# Nanobody replacements against a bacterial response regulatory domain

A lysine, long and positively charged, sat among hydrophobic residues on the C-terminal helix of the target, a bacterial response regulatory domain-containing protein. Such a side chain can offer a binder both a nonpolar stem and a tip that donates hydrogen bonds.

Target sequence: MKILLVDDEKELVSTLAERLSLRDIEADWVTSGEEAIQNTESKTYDIAVLDVKMPKIGGIELKKKLEEKNPGLKYIFITGHGSEDDFKAASNEKGAEYYLVKPVNIDDLVIKMKEICLKKEQV

Starting nanobody (VHH): QVQLVESGGGLVQAGGSLRLSCAASGSTLSTYDMGWYRQAPGKQRDFLAVILSNGIASYADSVKGRFTISRDNAKNTAYLQMNSLKVEDTAVYYCAAIRFGRSPTPYWGQGTQVTVSS

Predicted complex (target, then binder):
């Protein structure tokens, strides 16, 4: 299972990657939508974890760009507290599996990632 | 190598209960995440529940509140307690042992039939 984490807050996303590593989950991290697009052109990922609010390219717009070239990629959105209604209005996007509210509970994130992978085994 | 054998299936009336067991051999389950799935005739295999090696569990919406996944590492066994069974729960039920490392490869049981009659 290969994970891409996208959040413009470097300390947050790098710490999240370290916590996932302690649970045997390999994650790359980037701090912008542009970097995320570049990373997905050179590597294959199973799940992208996207911060909804980021400069230039937000998480929802980023998903639309990524899914054009990455048809098997699945998504988890991370929202700030108080932004849930904006995300719920946009959550009618196909291929969005889950959202989580900051601060992220690592156990909730891990179980959601594993659920997505387990659903892929349905065939 | 892990070998899994499901048991506890059978015929039950709607509203009834069953407890499925998944006994493992060849390796200990303590480091595996355990899953339960089902497959009805002509349909894809559906995810039902997962219990992580640390004991945290999650469920598909269709079974939440009715099914409970558990594990007993001392007995090298996982369980699925199924309550308030419905006719649509009729399927072959499979357990899986999974390690979510770099290349997770599930071990599957052979399945146990559950038939819910009205």
């Amino acid at each position: 299972m290969k994970i891409l984490l996208v959040d413009d807050e470097k300390e947050l996303v790098s710490t999240l990657a370290e916590r996932l590593s302690l649970r045997d989950i390999e994650a790359d991290w980037v701090t912008s939508g542009e970097e995320a697009i570049q990373n997905t052109e050179s590597k294959t990922y199973d799940i992208a974890v996207l911060d909804v609010k980021m400069p230039k390219i937000g998480g929802i717009e980023l998903k639309k760009k990524l899914e054009e070239k990455n048809p098997g990629l699945k998504y988890i959105f991370i929202t700030g507290h108080g932004s849930e209604d904006d995300f719920k209005a946009a959550s009618n996007e196909k291929g969005a599996e889950y959202y989580l509210v900051k601060p992220v509970n690592i156990d909730d994130l891990v179980i959601k990632m594993k659920e997505i992978c387990l659903k892929k085994e349905q065939v | 190598q892990v070998q899994l054998v499901e048991s506890g299936g059978g015929l039950v009336q709607a509203g009834g209960s069953l407890r499925l067991s998944c006994a493992a051999s060849g390796s200990t389950l303590s480091t595996y995440d355990m899953g339960w799935y089902r497959q009805a005739p002509g349909k894809q295999r559906d995810f039902l529940a997962v219990i992580l090696s640390n004991g945290i569990a999650s469920y598909a919406d269709s079974v939440k509140g009715r099914f409970t996944i558990s594990r007993d590492n001392a007995k090298n066994t996982a369980y699925l307690q199924m309550n308030s069974l419905k006719v649509e729960d009729t399927a072959v039920y499979y357990c899986a042992a999974i390690r979510f490392g770099r290349s997770p490869t599930p071990y599957w049981g052979q399945g146990t039939q559950v038939t819910v009659s009205s």

All structures and binding changes described here were computed, and none was measured. Residues are numbered sequentially along each chain, without an antibody numbering scheme, and every replacement was made in the binder. The starting design could not be placed reliably on the target.

## Trial 1: D33Q, L52R, R102Q

With D33Q, L52R and R102Q, computed binding went down from the start. The replacements removed an acid from CDR1, added a positive charge to CDR2 and took one from CDR3. Neither design had a dependable pose, so contacts could not explain the decline.

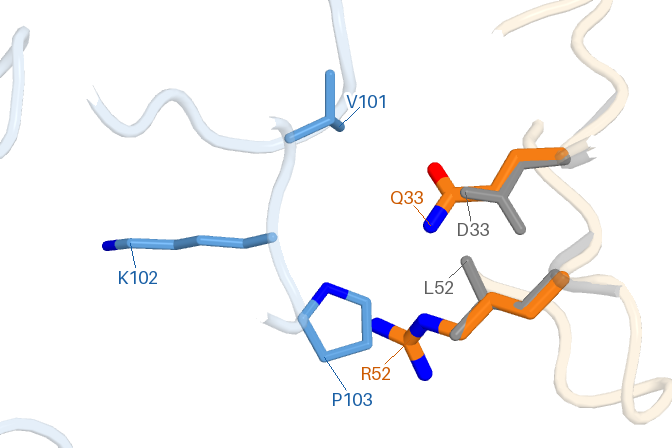
L52R and D33Q near target V101, K102 and P103, with the old binder laid onto the new pose (old side chains gray, new ones orange, target residues blue). Throughout, dashed lines are the polar contacts of just the one model drawn; only those that persist from model to model count as bonds in the text.

## Trial 2: S58T, F100Y

S58T and F100Y were expected to make a weaker binder than the start. They added only a methyl group in CDR2 and a hydroxyl in CDR3, and the placement remained too uncertain to interpret.

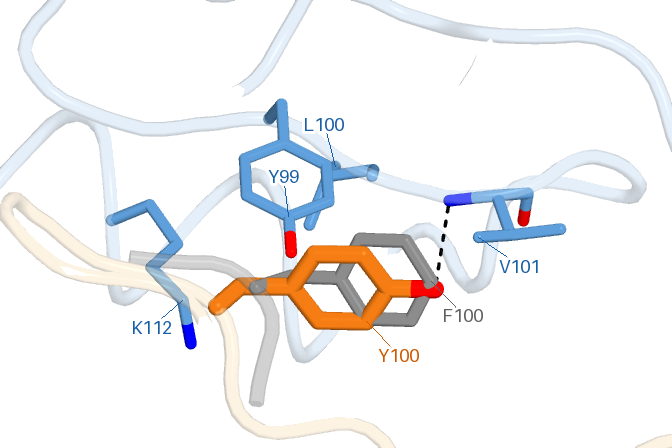
F100Y near target Y99, L100, V101 and K112, with the old binder laid onto the new pose.

## Trial 3: L52Y, G101M

L52Y and G101M lowered computed binding. An aromatic ring entered CDR2, and a flexible CDR3 glycine gave way to a long side chain, but no trustworthy interface emerged to show which mattered.

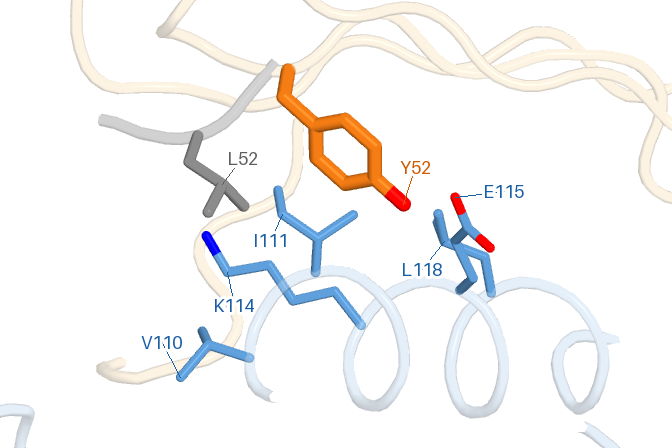
L52Y with target V110, I111, K114, E115 and L118.

## Trial 4: F100Y, G101I, P104F

F100Y, G101I and P104F left computed binding about level, and the start remained the best design so far. The bulkier CDR3 still found no well-defined position on the target.

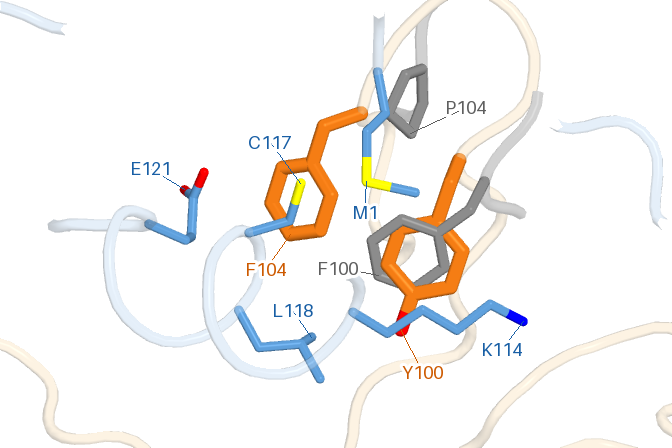
F100Y and P104F with target M1, K114, C117, L118 and E121.

## Trial 5: F100I, P104I

After F100I and P104I, computed binding went down. Branched aliphatic side chains replaced an aromatic ring and a proline in CDR3, with no reliable contacts on either side of the comparison.

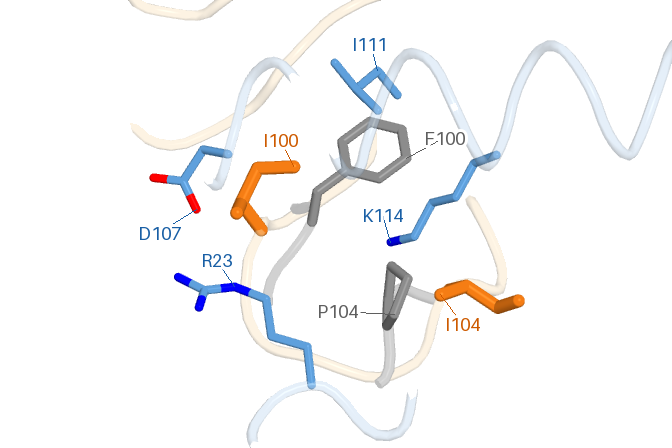
F100I and P104I near target R23, D107, I111 and K114, with the old binder laid onto the new pose.

## Trial 6: D33E, R102Y

The variant carrying D33E and R102Y was expected to be a weaker binder, so the start was kept. Lengthening the CDR1 acid and exchanging a CDR3 arginine for tyrosine left the pose unresolved.

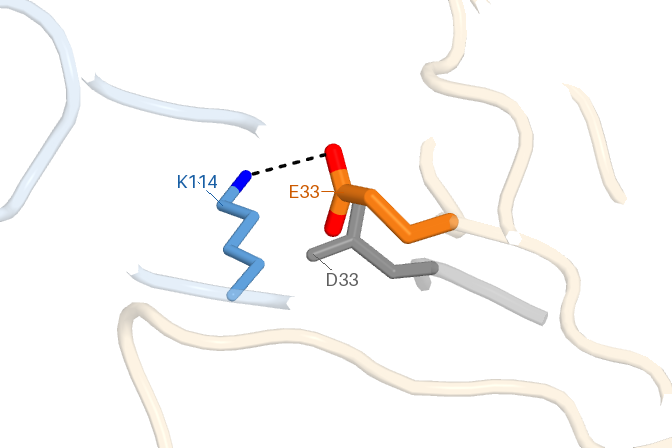
D33E with target K114.

## Trial 7: R102D, P106R

With R102D and P106R in CDR3, computed binding went up sharply, making this the best design so far. A credible pose appeared. Binder D102 formed a backbone-to-backbone hydrogen bond with target M1, while binder R106 made a salt bridge with target E121 and a hydrogen bond to the backbone of L118.

Moving the positive charge along the loop may have matched it to the acidic end of the helix, though neither replacement was tested alone. Both were carried forward.

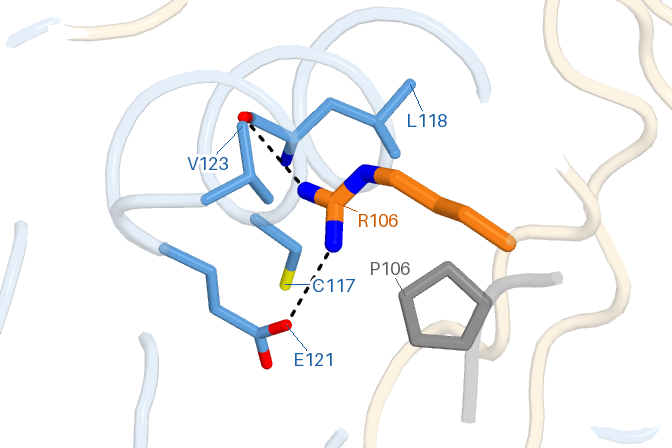
P106R with target C117, L118, E121 and V123.

## Trial 8: F100Y, P104N

F100Y and P104N sent computed binding far down. Binder F100 had rested against target M1, K114 and L118, and binder P104 against C117, L118 and E121. The variant no longer had a reliable pose. Added polarity plausibly suited this partly hydrophobic surface poorly, and losing the proline may have loosened CDR3.

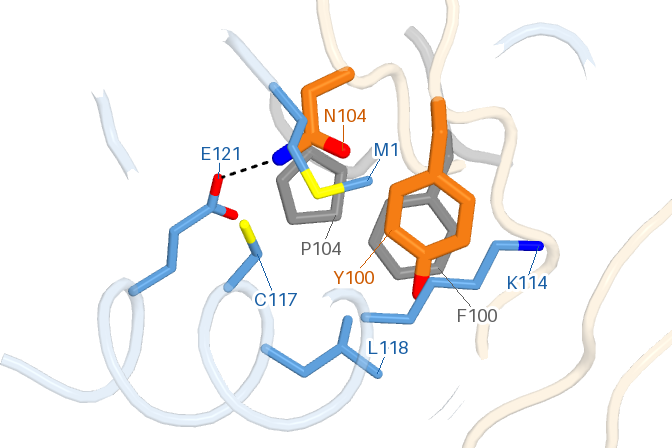
F100Y and P104N with target M1, K114, C117, L118 and E121.

## Trial 9: I56V, Y59S

I56V and Y59S in CDR2 were expected to give a stronger binder, and both were kept. Valine preserved the isoleucine's packing against target D107 and I111, and serine, like tyrosine, only grazed target E115. Nearby, binder V50 gained contact with target I111. The smaller side chains may have let CDR2 settle more snugly against the helix.

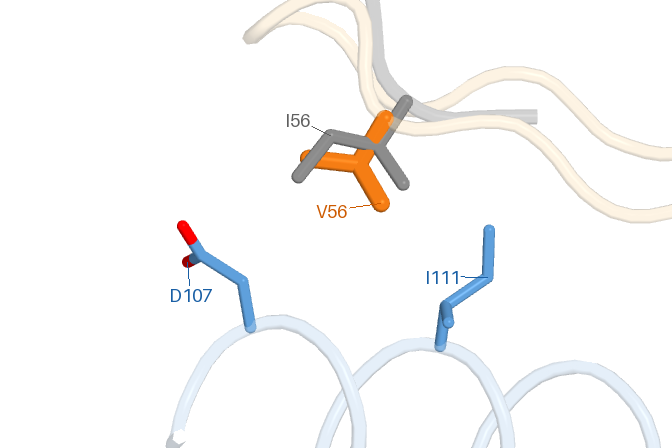
I56V with target D107 and I111.

## Trial 10: I98V, P104R, T105P

I98V, P104R and T105P raised computed binding and joined the best design so far. Binder V98 retained the contact with target L118. Binder P104 had lain against target L118 and E121, whereas R104 met only E121. The new P105 took up both contacts, where threonine had made no lasting one, so the proline's role appeared to move along CDR3.

The pose also shifted. Framework Y37 gained a hydrogen bond to the backbone of target L118, and binder N54 gained one to target D107. Binder L52 traded target K114 for V110, and binder F100 left K114 and L118. The benefit may have come from this wider rearrangement.

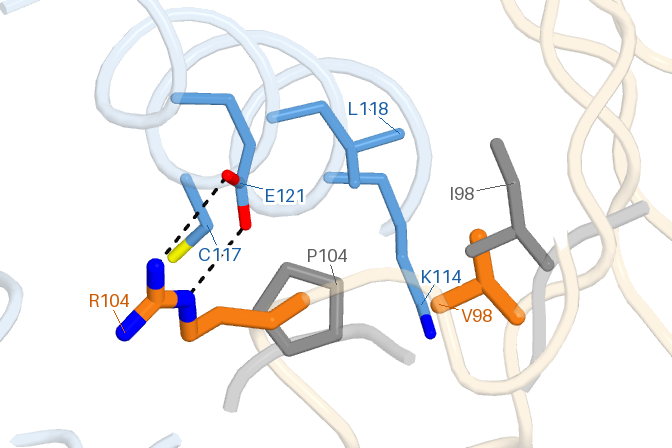
P104R and I98V with target K114, C117, L118 and E121.

## Trial 11: G101Y, S103M

With G101Y and S103M, the design was expected to be a much weaker binder. Binder G101 had shared a backbone hydrogen bond with target M1, which tyrosine gave up for packing against D24. At binder position 103, methionine kept serine's contacts with target M1 and C117 and added I25, M113 and K114. Wider contact did not rescue the design, perhaps because bulk distorted the CDR3 tip.

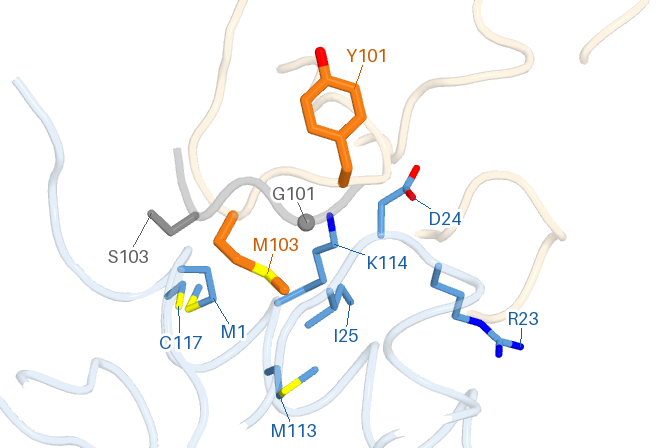
S103M and G101Y with target M1, D24, I25, M113, K114 and C117.

## Trial 12: T31R, F100Q

T31R and F100Q made little difference to computed binding and were not kept. Position 31 in CDR1 had no persistent target contact as either residue. Binder Q100 lost the phenylalanine's packing against target D24 but hydrogen-bonded through its backbone to K114, possibly an even trade.

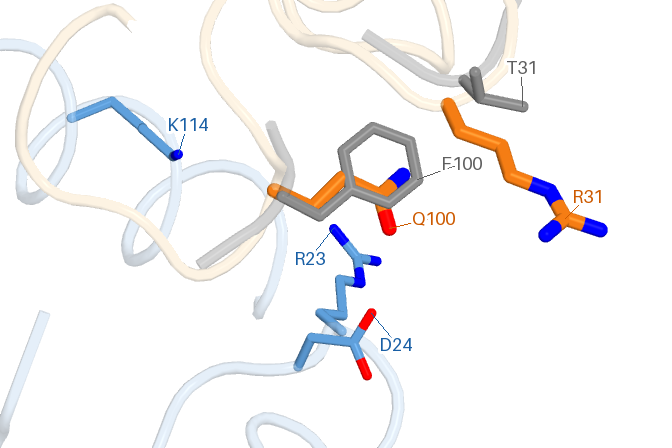
F100Q and T31R with target R23, D24 and K114.

## Trial 13: F100Q, S103G

Under F100Q and S103G, computed binding held roughly steady, and the best design so far stood. Binder Q100 again exchanged target D24 for a backbone hydrogen bond to K114. Glycine only brushed target M1, C117 and L118, where serine had sat against M1 and C117. In this pose, neither the ring nor the serine side chain seemed essential.

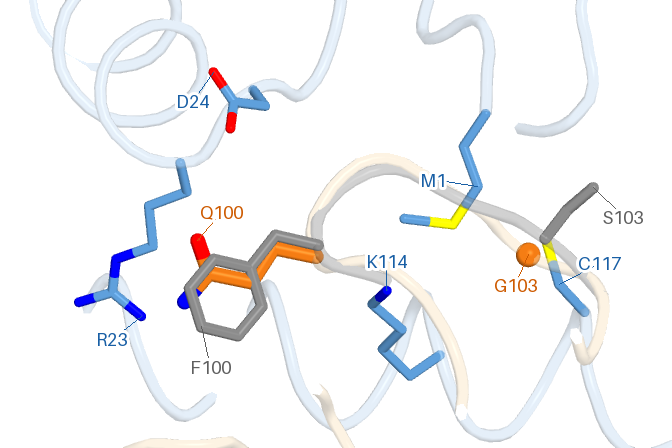
F100Q and S103G with target M1, R23, D24, K114 and C117.

## Trial 14: R99W, F100Y

R99W and F100Y brought computed binding down. Binder R99 had hydrogen-bonded through its backbone to target K114, while tryptophan merely skimmed D24 and K114. Binder Y100 kept the D24 contact, reached target R23 and made its own backbone bond to K114. A large ring with little to lean on may have been costly, but the tyrosine could also have contributed.

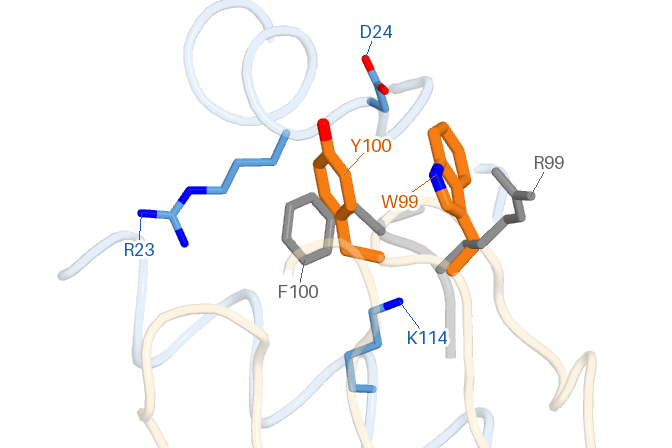
F100Y and R99W with target R23, D24 and K114.

## Trial 15: D33N, R99K, S103I

D33N, R99K and S103I were expected to yield a far weaker binder. Previously, target K114 had formed a salt bridge with binder D33 and a hydrogen bond with the R99 backbone, while binder S103 met target M1 and C117. The variant could not be placed with confidence. Neutralizing the lysine's partner was a plausible cause, although crowding at 103 or the change at 99 could not be excluded.

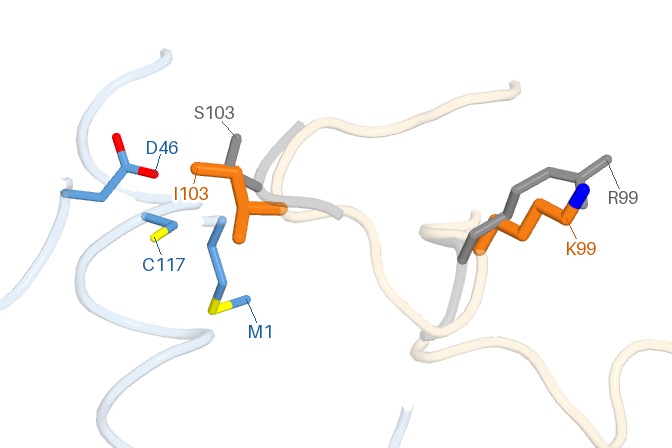
S103I and R99K near target M1, D46 and C117, with the variant laid onto the earlier design's pose.

## Trial 16: S59F, D102I

With S59F and D102I, computed binding fell steeply. The contacts did not explain it: binder position 59 still grazed target E115, and the backbone at 102 still bonded to target K114. Losing a negative charge near that lysine, or restoring an aromatic ring at 59, might have been responsible.

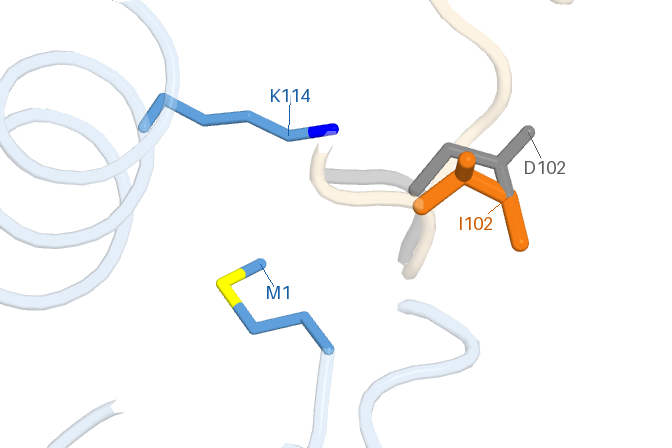
D102I with target M1 and K114.

## Trial 17: L29F, V56A

The L29F and V56A variant was expected to be a weaker binder. Position 29 in CDR1 made no sustained target contact before or after. Binder V56 had fitted against target D107 and I111, whereas alanine scarcely reached I111. Lost packing seemed the likelier cause, though an indirect effect of F29 remained possible.

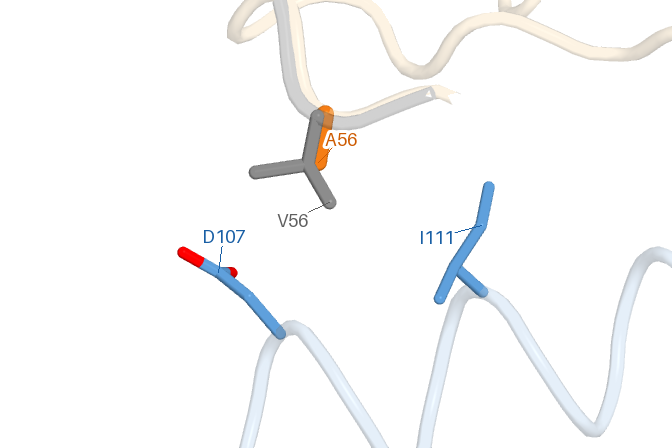
V56A with target D107 and I111.

## Trial 18: V50G, L52V, R104E

V50G, L52V and R104E drove computed binding far down, and the pose changed. Binder V50 had covered target I111 and L118, but glycine only brushed L118. Binder position 52 moved from target V110 and I111 to K114, and position 104 from target E121 to K120. Thinning the hydrophobic face of CDR2 and placing an acid beside E121 could both have disfavored the earlier pose.

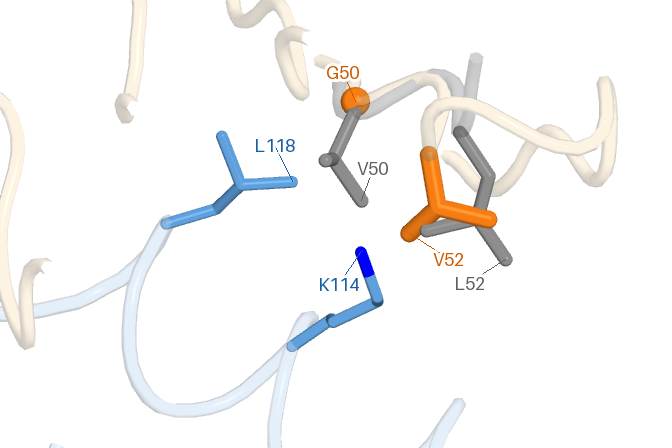
L52V and V50G near target K114 and L118, with the old binder laid onto the new pose.

## The final design

The best design overall came from trial 10 and carried I56V, Y59S, I98V, R102D, P104R, T105P and P106R. It was expected to be a much stronger binder than the start, and its interface was predicted with confidence.

Final sequence: QVQLVESGGGLVQAGGSLRLSCAASGSTLSTYDMGWYRQAPGKQRDFLAVILSNGVASSADSVKGRFTISRDNAKNTAYLQMNSLKVEDTAVYYCAAVRFGDSRPRYWGQGTQVTVSS

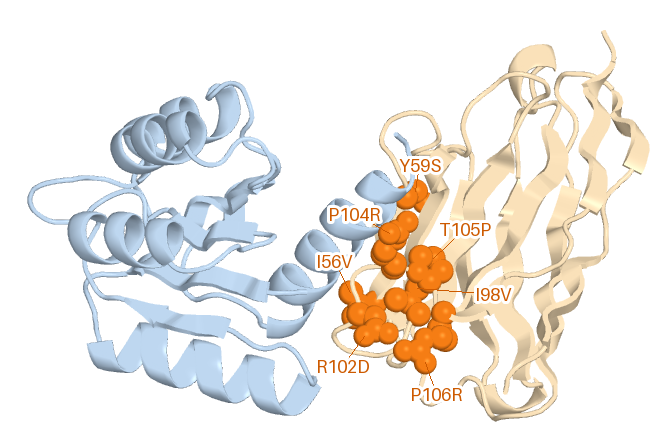
The whole final complex, with the target pale blue, the binder pale orange and side chains that differ from the start as orange spheres.

## What this target wants from a binder

The predictions favored hydrophobic cover for target V110, I111 and L118, supplied by binder F47, V50, L52, V56, V98 and P105. Medium aliphatic side chains suited CDR2: valine sufficed at 56, but variants with alanine there, or with smaller residues at 50 and 52, fared worse. Polar groups bordered this patch, with binder N54, S58 and Y37 hydrogen-bonding to target D107, E115 and the L118 backbone, respectively.

Around target K114, the favored arrangement was an acid at binder 33 and backbone hydrogen bonds from R99 and D102. Small residues at 101 and 103 fitted beside target M1, while binder R104 and P105 lay against target E121. Position 100 tolerated glutamine in the final pose. Binder R106 arrived with the large predicted gain but was not among the final contacts.

Because replacements always came in groups, the cautions are inferences. The predictions favored keeping the acids at binder 33 and 102 and the hydrophobic face of CDR2, and avoiding bulk at 101 and 103, aromatic rings at 59 and 99, and a negative charge at 104.